The target is a DUF4440 domain-containing protein: MSAPNVEIEAIEQVVATVEHSQNNELPDEFAALFRADAIWTTGGGKRLYGRDAIAAFTHQVLPGAMRETTVTFEVEHVLFIRPDVAAVKVLQTYRTPNGEEVGTPLFVMAKEDDHWHLTACQNTTVHPSPGD

The starting design is a 69-residue minibinder: NDDVDKPGEAHLSPAKRSLERRFRRLMRIFVRTNPSAEERAALFAEHDLTEDEQNKFLLELFFGTDTVR

The predicted pose of the binder on its target:
């Protein structure tokens, strides 16, 4: 059993790879983070079931998408449901010449064979409130 | 539903309101179905999307960002 901060560090490395793969338009690197049976609901509400579907969609959409755009992902909180299962709260910031937009996705991750994988991802977009 | 303005859109120009309606219609289609590349091109043409608007739509589908503001 690894120490908790070692597991958090490994989880953060997976999230960093999400960021890297999206910014560099690398669909295969992104899809490889998912377990074969993973599920993903995109920020726009597209429901994807299985790594093959996630890969196919990402190959359709991601190439060319980040020309004037960057995204960052920061791990905000890790809830260990079990030592090898975590619910990970992520702060996503999407930056364009027109401004920034924030998402707060939930990543459910499982550790198998000493590697953390995405098993369920739910994107949530945060819109500015009137008081900002 | 998709063919009418939303209450919060009254301040937008007619062109922006038209684009918002077309994005909502396309979002409903793409969320409910999985268009092929050919079907996608036809849907974009039917909705009069420029290349820039097509890219913004796909980014919104992926990230959920409002890139048309």
């Amino acid at each position: 059993m690894s120490a908790p901060n070692v597991e958090i560090e490994a989880i953060e490395q997976v999230v960093a790879t999400v960021e890297h793969s999206q910014n560099n338009e690398l669909p295969d690197e992104f899809a490889a983070l998912f377990r074969a049976d993973a599920i993903w609901t995109t920020g726009g509400g597209k429901r994807l079931y299985g790594r093959d579907a996630i890969a196919a969609f990402t190959h359709q959409v991601l190439p060319g998408a980040m020309r004037e755009t960057t995204v960052t992902f920061e791990v905000e909180h890790v809830l260990f449901i079990r030592p090898d299962v975590a619910a990970v709260k992520v702060l996503q910031t999407y930056r364009t010449p027109n401004g920034e937009e924030v998402g707060t996705p939930l990543f459910v991750m499982a550790k198998e064979d000493d590697h953390w994988h995405l098993t369920a991802c739910q994107n949530t977009t945060v819109h500015p409130s009137p008081g900002d | 539903n998709d063919d009418v303005d939303k209450p919060g859109e009254a301040h937008l120009s007619p062109a922006k309101r038209s684009l918002e309606r077309r994005f909502r219609r396309l979002m409903r289609i793409f969320v409910r179905t999985n268009p092929s590349a050919e079907e996608r091109a036809a849907l974009f043409a039917e909705h009069d999307l420029t290349e820039d608007e097509q890219n913004k739509f796909l980014l919104e589908l992926f990230f959920g960002t409002d890139t048309v503001r």

The site centres on a hydrophobic patch formed by target W40, F57 and V61, with Q22, M66 and Y94 alongside and a turn at G43 and G44 leading into a strand that carries K46 and R47. The binder sets the end of its third helix, L58 to F63, against the patch. Its first helix and the following loop meet target K46, and its tail runs past target Y94 and E101. Every structure and binding outcome here is computed from models of the complex, and none is measured.

Each round modifies the incumbent, the best design so far. The first swap is V31I in helix 1, where valine only grazes target G44 through R47. The predicted hold on the target stays about as it was. I31 makes a backbone hydrogen bond to target R47, and binder T67 gains one to target N98, but the starting design remains the incumbent.

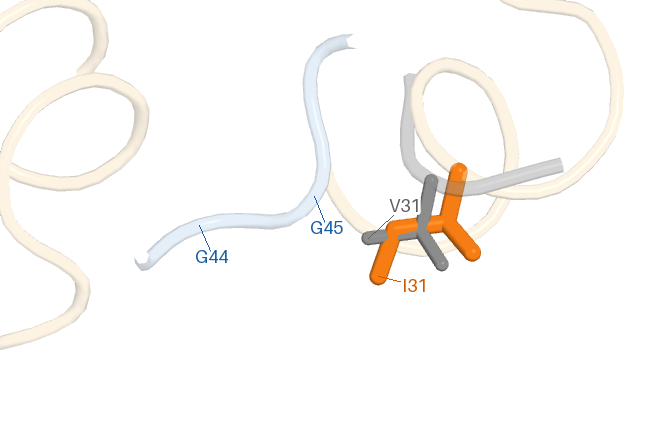
V31I beside target G44 and G45, with the old side chain gray, the new one orange and the target's residues blue. Only one of the repeated predictions is pictured each time, with dashes for its possible hydrogen bonds; the discussion ignores those that don't recur across predictions.

Round two combines M27I, E60H and F62D. The methionine and glutamate skim the target's glycine turn, while F62 nestles against target Q22, W40, F57, T58 and V61. The interface is likely far worse than the incumbent's, and the binder cannot be placed reliably. A carboxylate in that greasy pocket is the obvious suspect, although the three swaps are not separated.

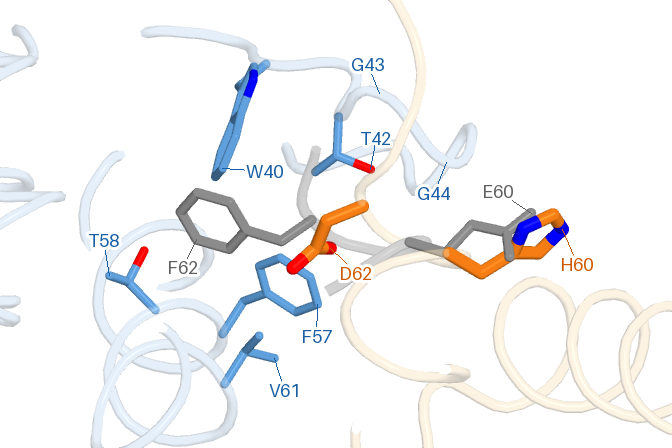
F62D and E60H laid onto the incumbent's pose, with target W40, G43, G44, F57 and V61.

Round three rewrites the tail with G64Y, D66N and T67Y. G64 and D66 make backbone hydrogen bonds to target T125 and E101 respectively, and T67 brushes that same glutamate. After these swaps, the predicted affinity is far lower. No convincing complex emerges, so I can only guess that the tail lacks room for two rings or needs the glycine's flexibility.

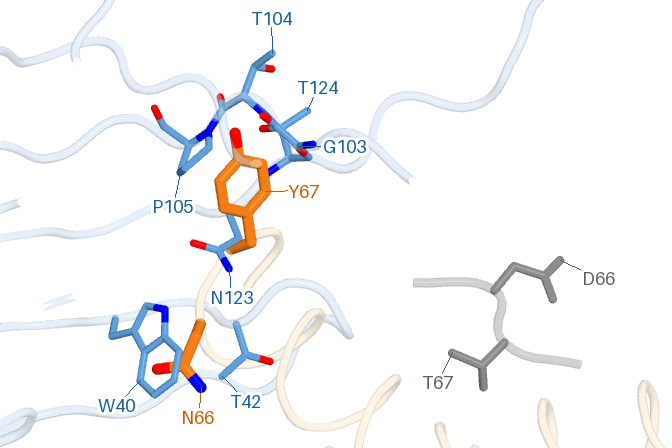
T67Y and D66N laid onto the incumbent's pose, near target W40, T42, P105 and N123.

Next comes F30W, at a helix 1 residue that makes a backbone hydrogen bond to target K46. It leaves the modelled grip essentially unchanged. The indole rests against that lysine, while binder D66 loses its bond to target E101. A larger ring seems to bring no net benefit, and phenylalanine stays.

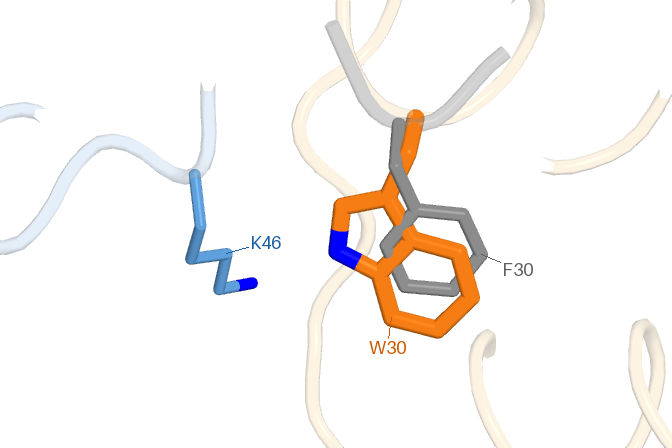
F30W beside target K46, with the old binder superposed on the new pose.

F63N replaces a helix 3 ring that lies against target Q22, M66 and Y94. The interface is likely on a par with the incumbent's. Asparagine hydrogen-bonds to target Q22 and makes backbone hydrogen bonds with target Q92 and N123, so polar contacts plausibly make up for the lost packing. The swap is not carried forward.

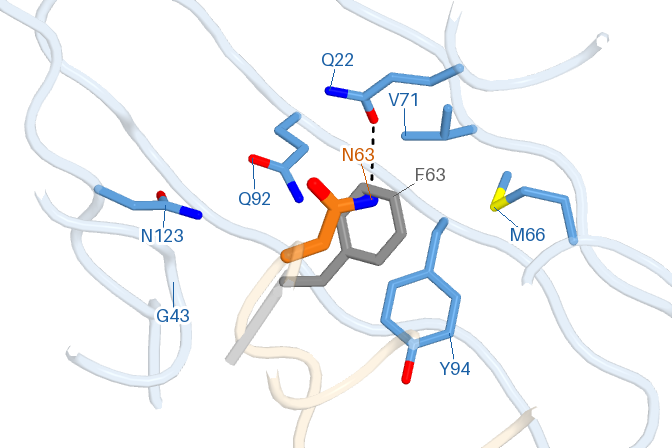
F63N among target Q22, M66, Q92, Y94 and N123.

Round six tries L59I, a helical turn earlier, where leucine touches target A65 and Y94. The computed affinity is higher, and this variant becomes the incumbent. Isoleucine keeps target A65 but gives up Y94, and neighbouring binder L58 now reaches target Q60. The beta-branched side chain may seat the helix a little differently, though the contacts alone hardly explain the gain.

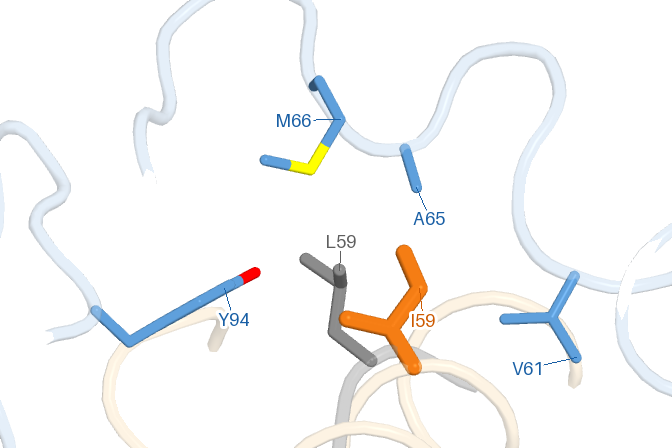
L59I with target V61, A65, M66 and Y94.

N34D alters the loop after helix 1. In the incumbent, this asparagine hydrogen-bonds to target K46 and the backbone of target R47, and also leans on that arginine. The swap loosens the predicted hold and is dropped. Aspartate forms a salt bridge with target K46, but the R47 contacts go, as does binder P35's backbone bond to the lysine. Apparently the charge pair does not repay those losses; unlike an amide, a carboxylate cannot donate a hydrogen bond.

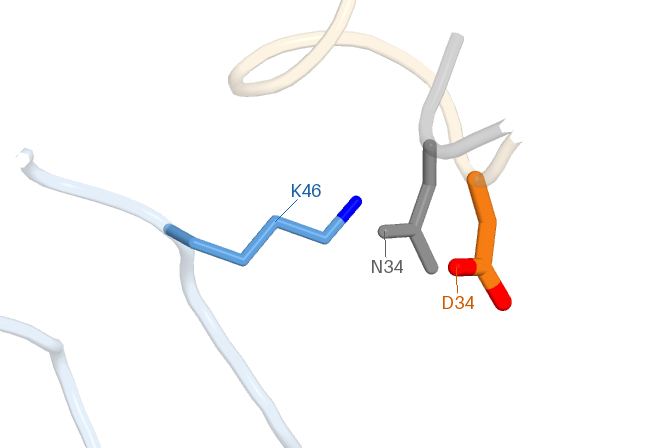
N34D beside target K46, with the old binder superposed on the new pose.

F62H changes the ring held among target W40, F57, T58 and V61. The modelled interface is far worse than the incumbent's. Histidine keeps those neighbours and even adds a hydrogen bond to target Q22, but the pose shifts and binder V31 and N34 let go of target R47. Burying a polar imidazole probably costs more than the new bond returns, so a similar set of contacts can hide a poor chemical match.

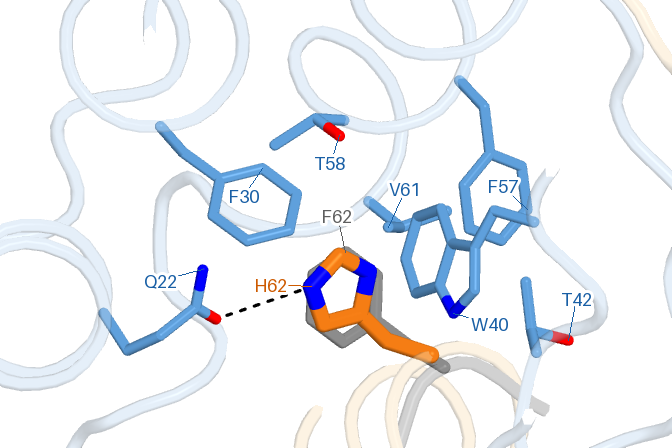
F62H among target Q22, F30, W40, F57, T58 and V61.

Round nine makes T65V in the tail, where threonine sits against target Y94 and E101. The predicted affinity rises, and V65 joins I59 in the incumbent. Valine has the same partners and nearly the same shape, with a methyl in place of the hydroxyl, which likely suits the tyrosine ring better. Binder D66 also stops crowding the like-charged target E101, which may help, while binder T67 loses its packing there.

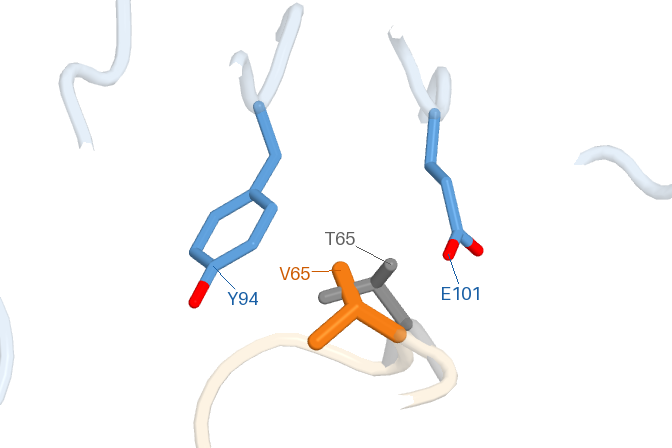
T65V against target Y94 and E101.

Round ten brings N34D, F62S and F63Y together. N34 engages target K46 and R47, F62 fills the hydrophobic pocket, and F63 contacts target M66 and Y94. The expected hold is far looser than the incumbent's. D34 pairs with target K46 and Y63 hydrogen-bonds to target Q22, but S62 retains only the main-chain bond to target G43. The emptied pocket is my leading explanation, though N34D has already carried a penalty by itself.

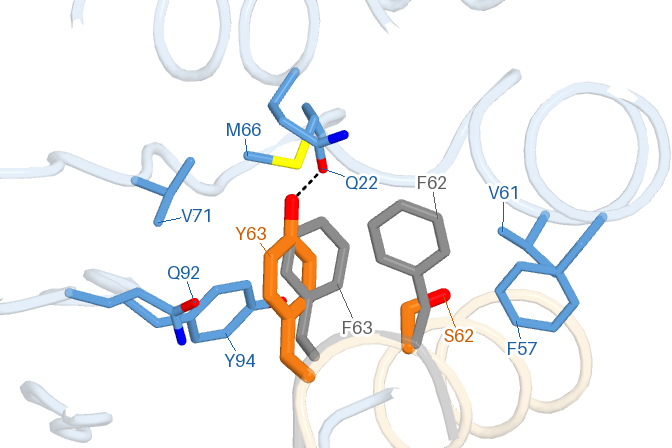
F63Y and F62S with target Q22, F57, V61, M66, Q92 and Y94.

The next set is M27T, N34D and V65H. M27 lies at the fringe of target G44, N34 is on target K46 and R47, and V65 meets target Y94 and E101. The interface is likely worse, and the incumbent stands. T27 stays peripheral, H65 keeps valine's partners, and D34 again trades target R47 for the salt bridge, while binder L58 comes off target V61. The aspartate could account for the decline, so this says little about histidine.

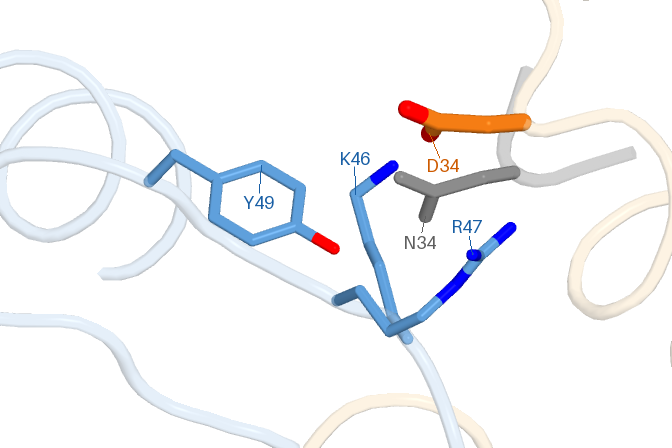
N34D with target K46, R47 and Y49.

Round twelve combines R40K, F62I and D66H. R40, in helix 2, hydrogen-bonds to target Q60 and sits near the like-charged target K46; F62 occupies the pocket, and D66 has a backbone bond to target E101. The computed affinity falls. In a shifted pose, K40 bonds to the backbone of target Q60 and H66 makes little contact. I62 reaches target W40, V61 and L62 but misses F57 and T58, suggesting that an aliphatic group only partly replaces the ring, though all three swaps may contribute.

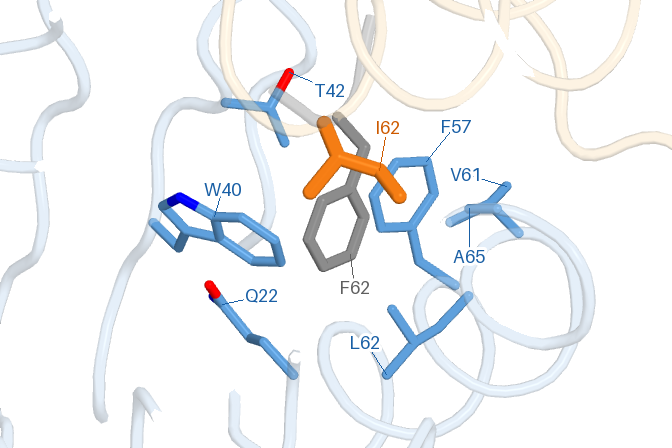
F62I among target Q22, W40, F57, V61 and L62.

E20K, I59L and F63A follow. E20, in helix 1, has no lasting contact with the target, I59 touches target A65, and F63 lies on target M66 and Y94. Together they leave the predicted hold about where it was, and none is kept. L59 reaches target T69 and A63 still touches target Y94. Further off, binder V31 and N34 release target R47 as binder F30 and T33 gain backbone bonds to target K46, so gains and losses may cancel.

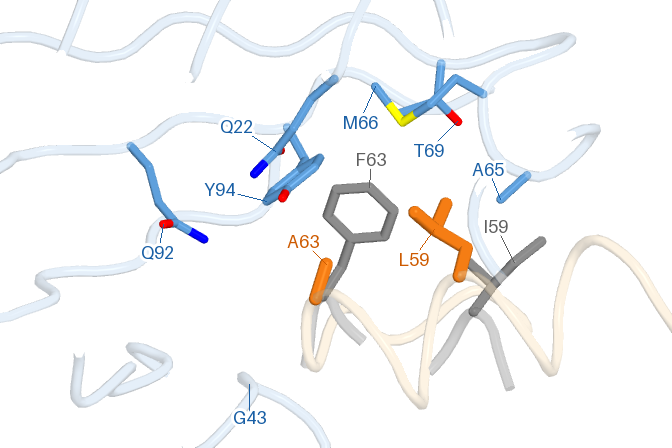
F63A and I59L with target A65, M66, T69, Q92 and Y94.

E60M removes a helix 3 charge that makes only glancing contact with target G44. The interface is likely equal to the incumbent's, so glutamate stays. Methionine is just as detached, and binder G64 loses its backbone bond to target T125. Extra hydrophobicity presumably earns nothing without a surface to cover.

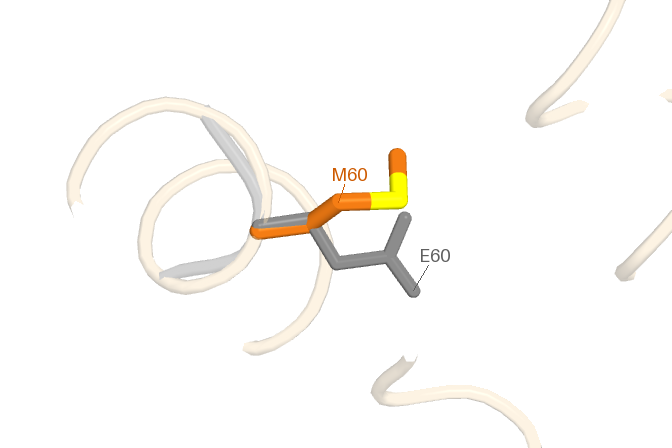
E60M, with no target residue near enough to be drawn.

Round fifteen takes F63A alone, removing the ring from target M66 and Y94. The predicted affinity is lower than the incumbent's. Alanine keeps only the tyrosine, the pose shifts, and binder V31 and N34 lose target R47. Unlike asparagine, it offers no side-chain hydrogen bonds in exchange for the lost packing. This suggests that another swap compensated in round thirteen, more plausibly the nearby I59L than E20K.

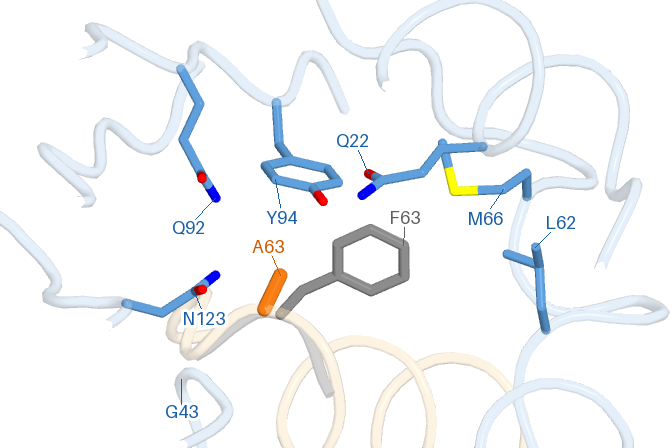
F63A with target Q22, L62, M66, Q92 and Y94.

Round sixteen groups L58K, I59L and F63A on helix 3. L58 rests on target Q60 and V61, I59 on target A65, and F63 on target M66 and Y94. The modelled hold is tighter, and all three swaps enter the incumbent. K58 keeps the packing on target V61 and hydrogen-bonds to the backbone of target P63, a good use of a long aliphatic stem with a polar tip. L59 spans target A65, T69 and Y94, perhaps using room left by A63, which still touches the tyrosine. Comparison with round thirteen points to the lysine at 58, although those variants also differ at position 20.

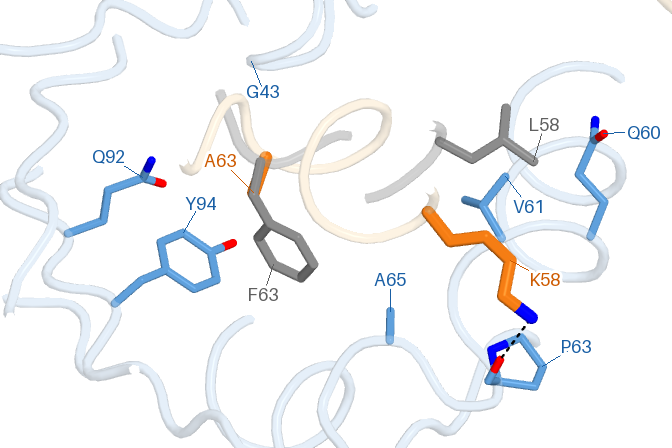
F63A and L58K with target Q60, V61, P63, A65 and Y94.

L61G removes a helix 3 side chain that lies against target F57, at a residue making backbone hydrogen bonds to target T42 and G44. The interface is likely far worse than the incumbent's, with no trustworthy placement of the binder. Glycine gives up the packing and favours helices poorly, so it probably unsettles those backbone bonds too.

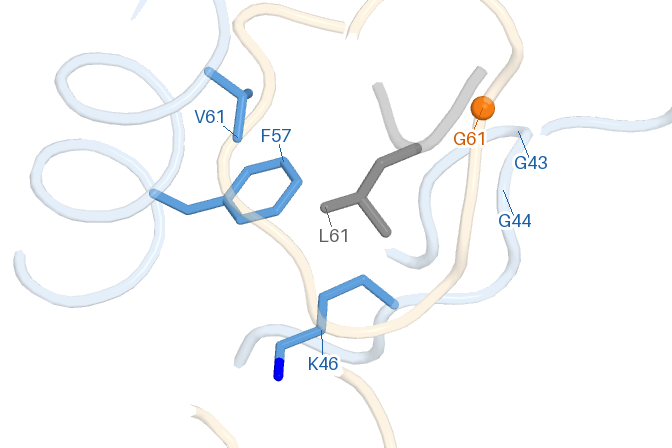
L61G laid onto the incumbent's pose, with target G43, G44, K46, F57 and V61.

D48G falls in the loop before helix 3, where aspartate has no persistent partner on the target. The expected affinity is about the same, and the incumbent is retained. Glycine makes no steady contact either, and although binder L59 slips off target A65, this loop position seems too remote to matter much.

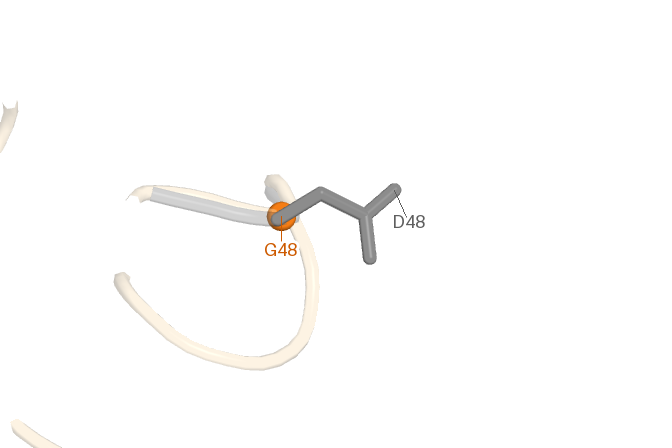
D48G, with no target residue within drawing range.

Round nineteen combines G8D, N34D and A45R. G8, in the opening loop, and A45, in helix 2, do not engage the target, while N34 now bonds only to target K46. The predicted hold is much as it was, so the swaps are not kept. D8 and R45 remain unengaged and D34 forms its salt bridge, while binder K58 loses its bond to target P63 and binder L59 leaves target A65. Aspartate may be tolerated now because position 34 has no contact with target R47 to forfeit, though the other swaps could be masking a cost.

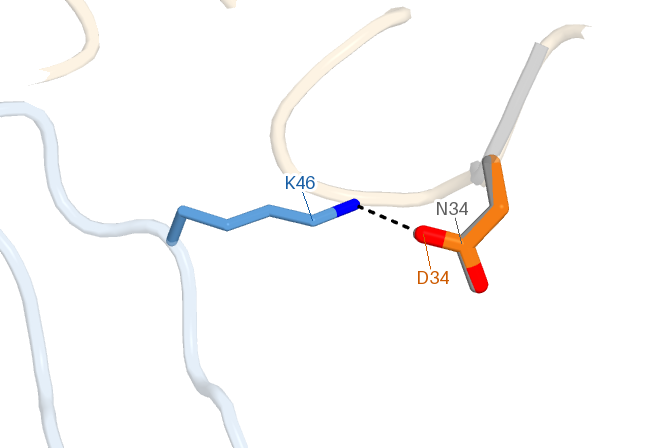
N34D beside target K46.

The best design overall is the one from round sixteen: NDDVDKPGEAHLSPAKRSLERRFRRLMRIFVRTNPSAEERAALFAEHDLTEDEQNKFKLELFAGVDTVR

It differs from the start by L58K, F63A and T65V, with position 59 back at leucine. Its predicted binding is far better than the starting design's, and its interface is modelled with confidence.

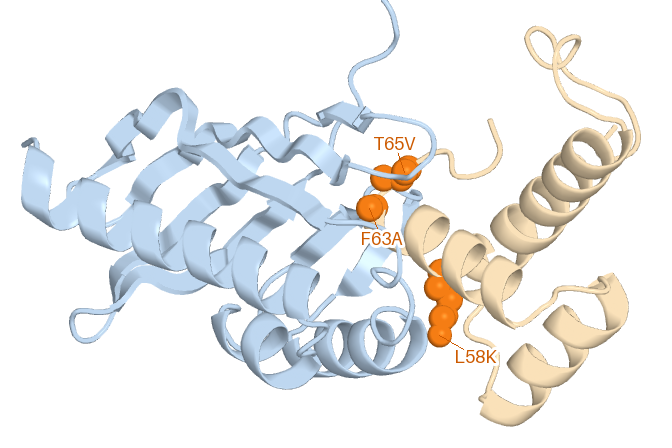
The whole final complex, with the target pale blue, the binder pale orange and the side chains that differ from the start as orange spheres.

The predictions favour a binder anchored by L61 and F62, with leucine against target F57, phenylalanine in the pocket around target W40 and V61, and their backbones bonded to target T42 through G44. Beside that anchor, they favour valine over threonine at binder position 65, against target Y94. Binder positions 58, 59 and 63 are best chosen together: isoleucine is preferred at 59 alongside L58 and F63, but the best combination is lysine, leucine and alanine. At binder position 34, asparagine is the safer partner for target K46 and R47.

The models argue against glycine at binder position 61, histidine at 62, and trimming 63 to alanine on its own. Combinations that put aspartate, serine or isoleucine at 62, or load the tail with tyrosines, also fare poorly. Larger or greasier side chains at binder positions 30, 31 and 60 bring no predicted gain, so hydrophobic groups are best placed where the target has a surface that fits them.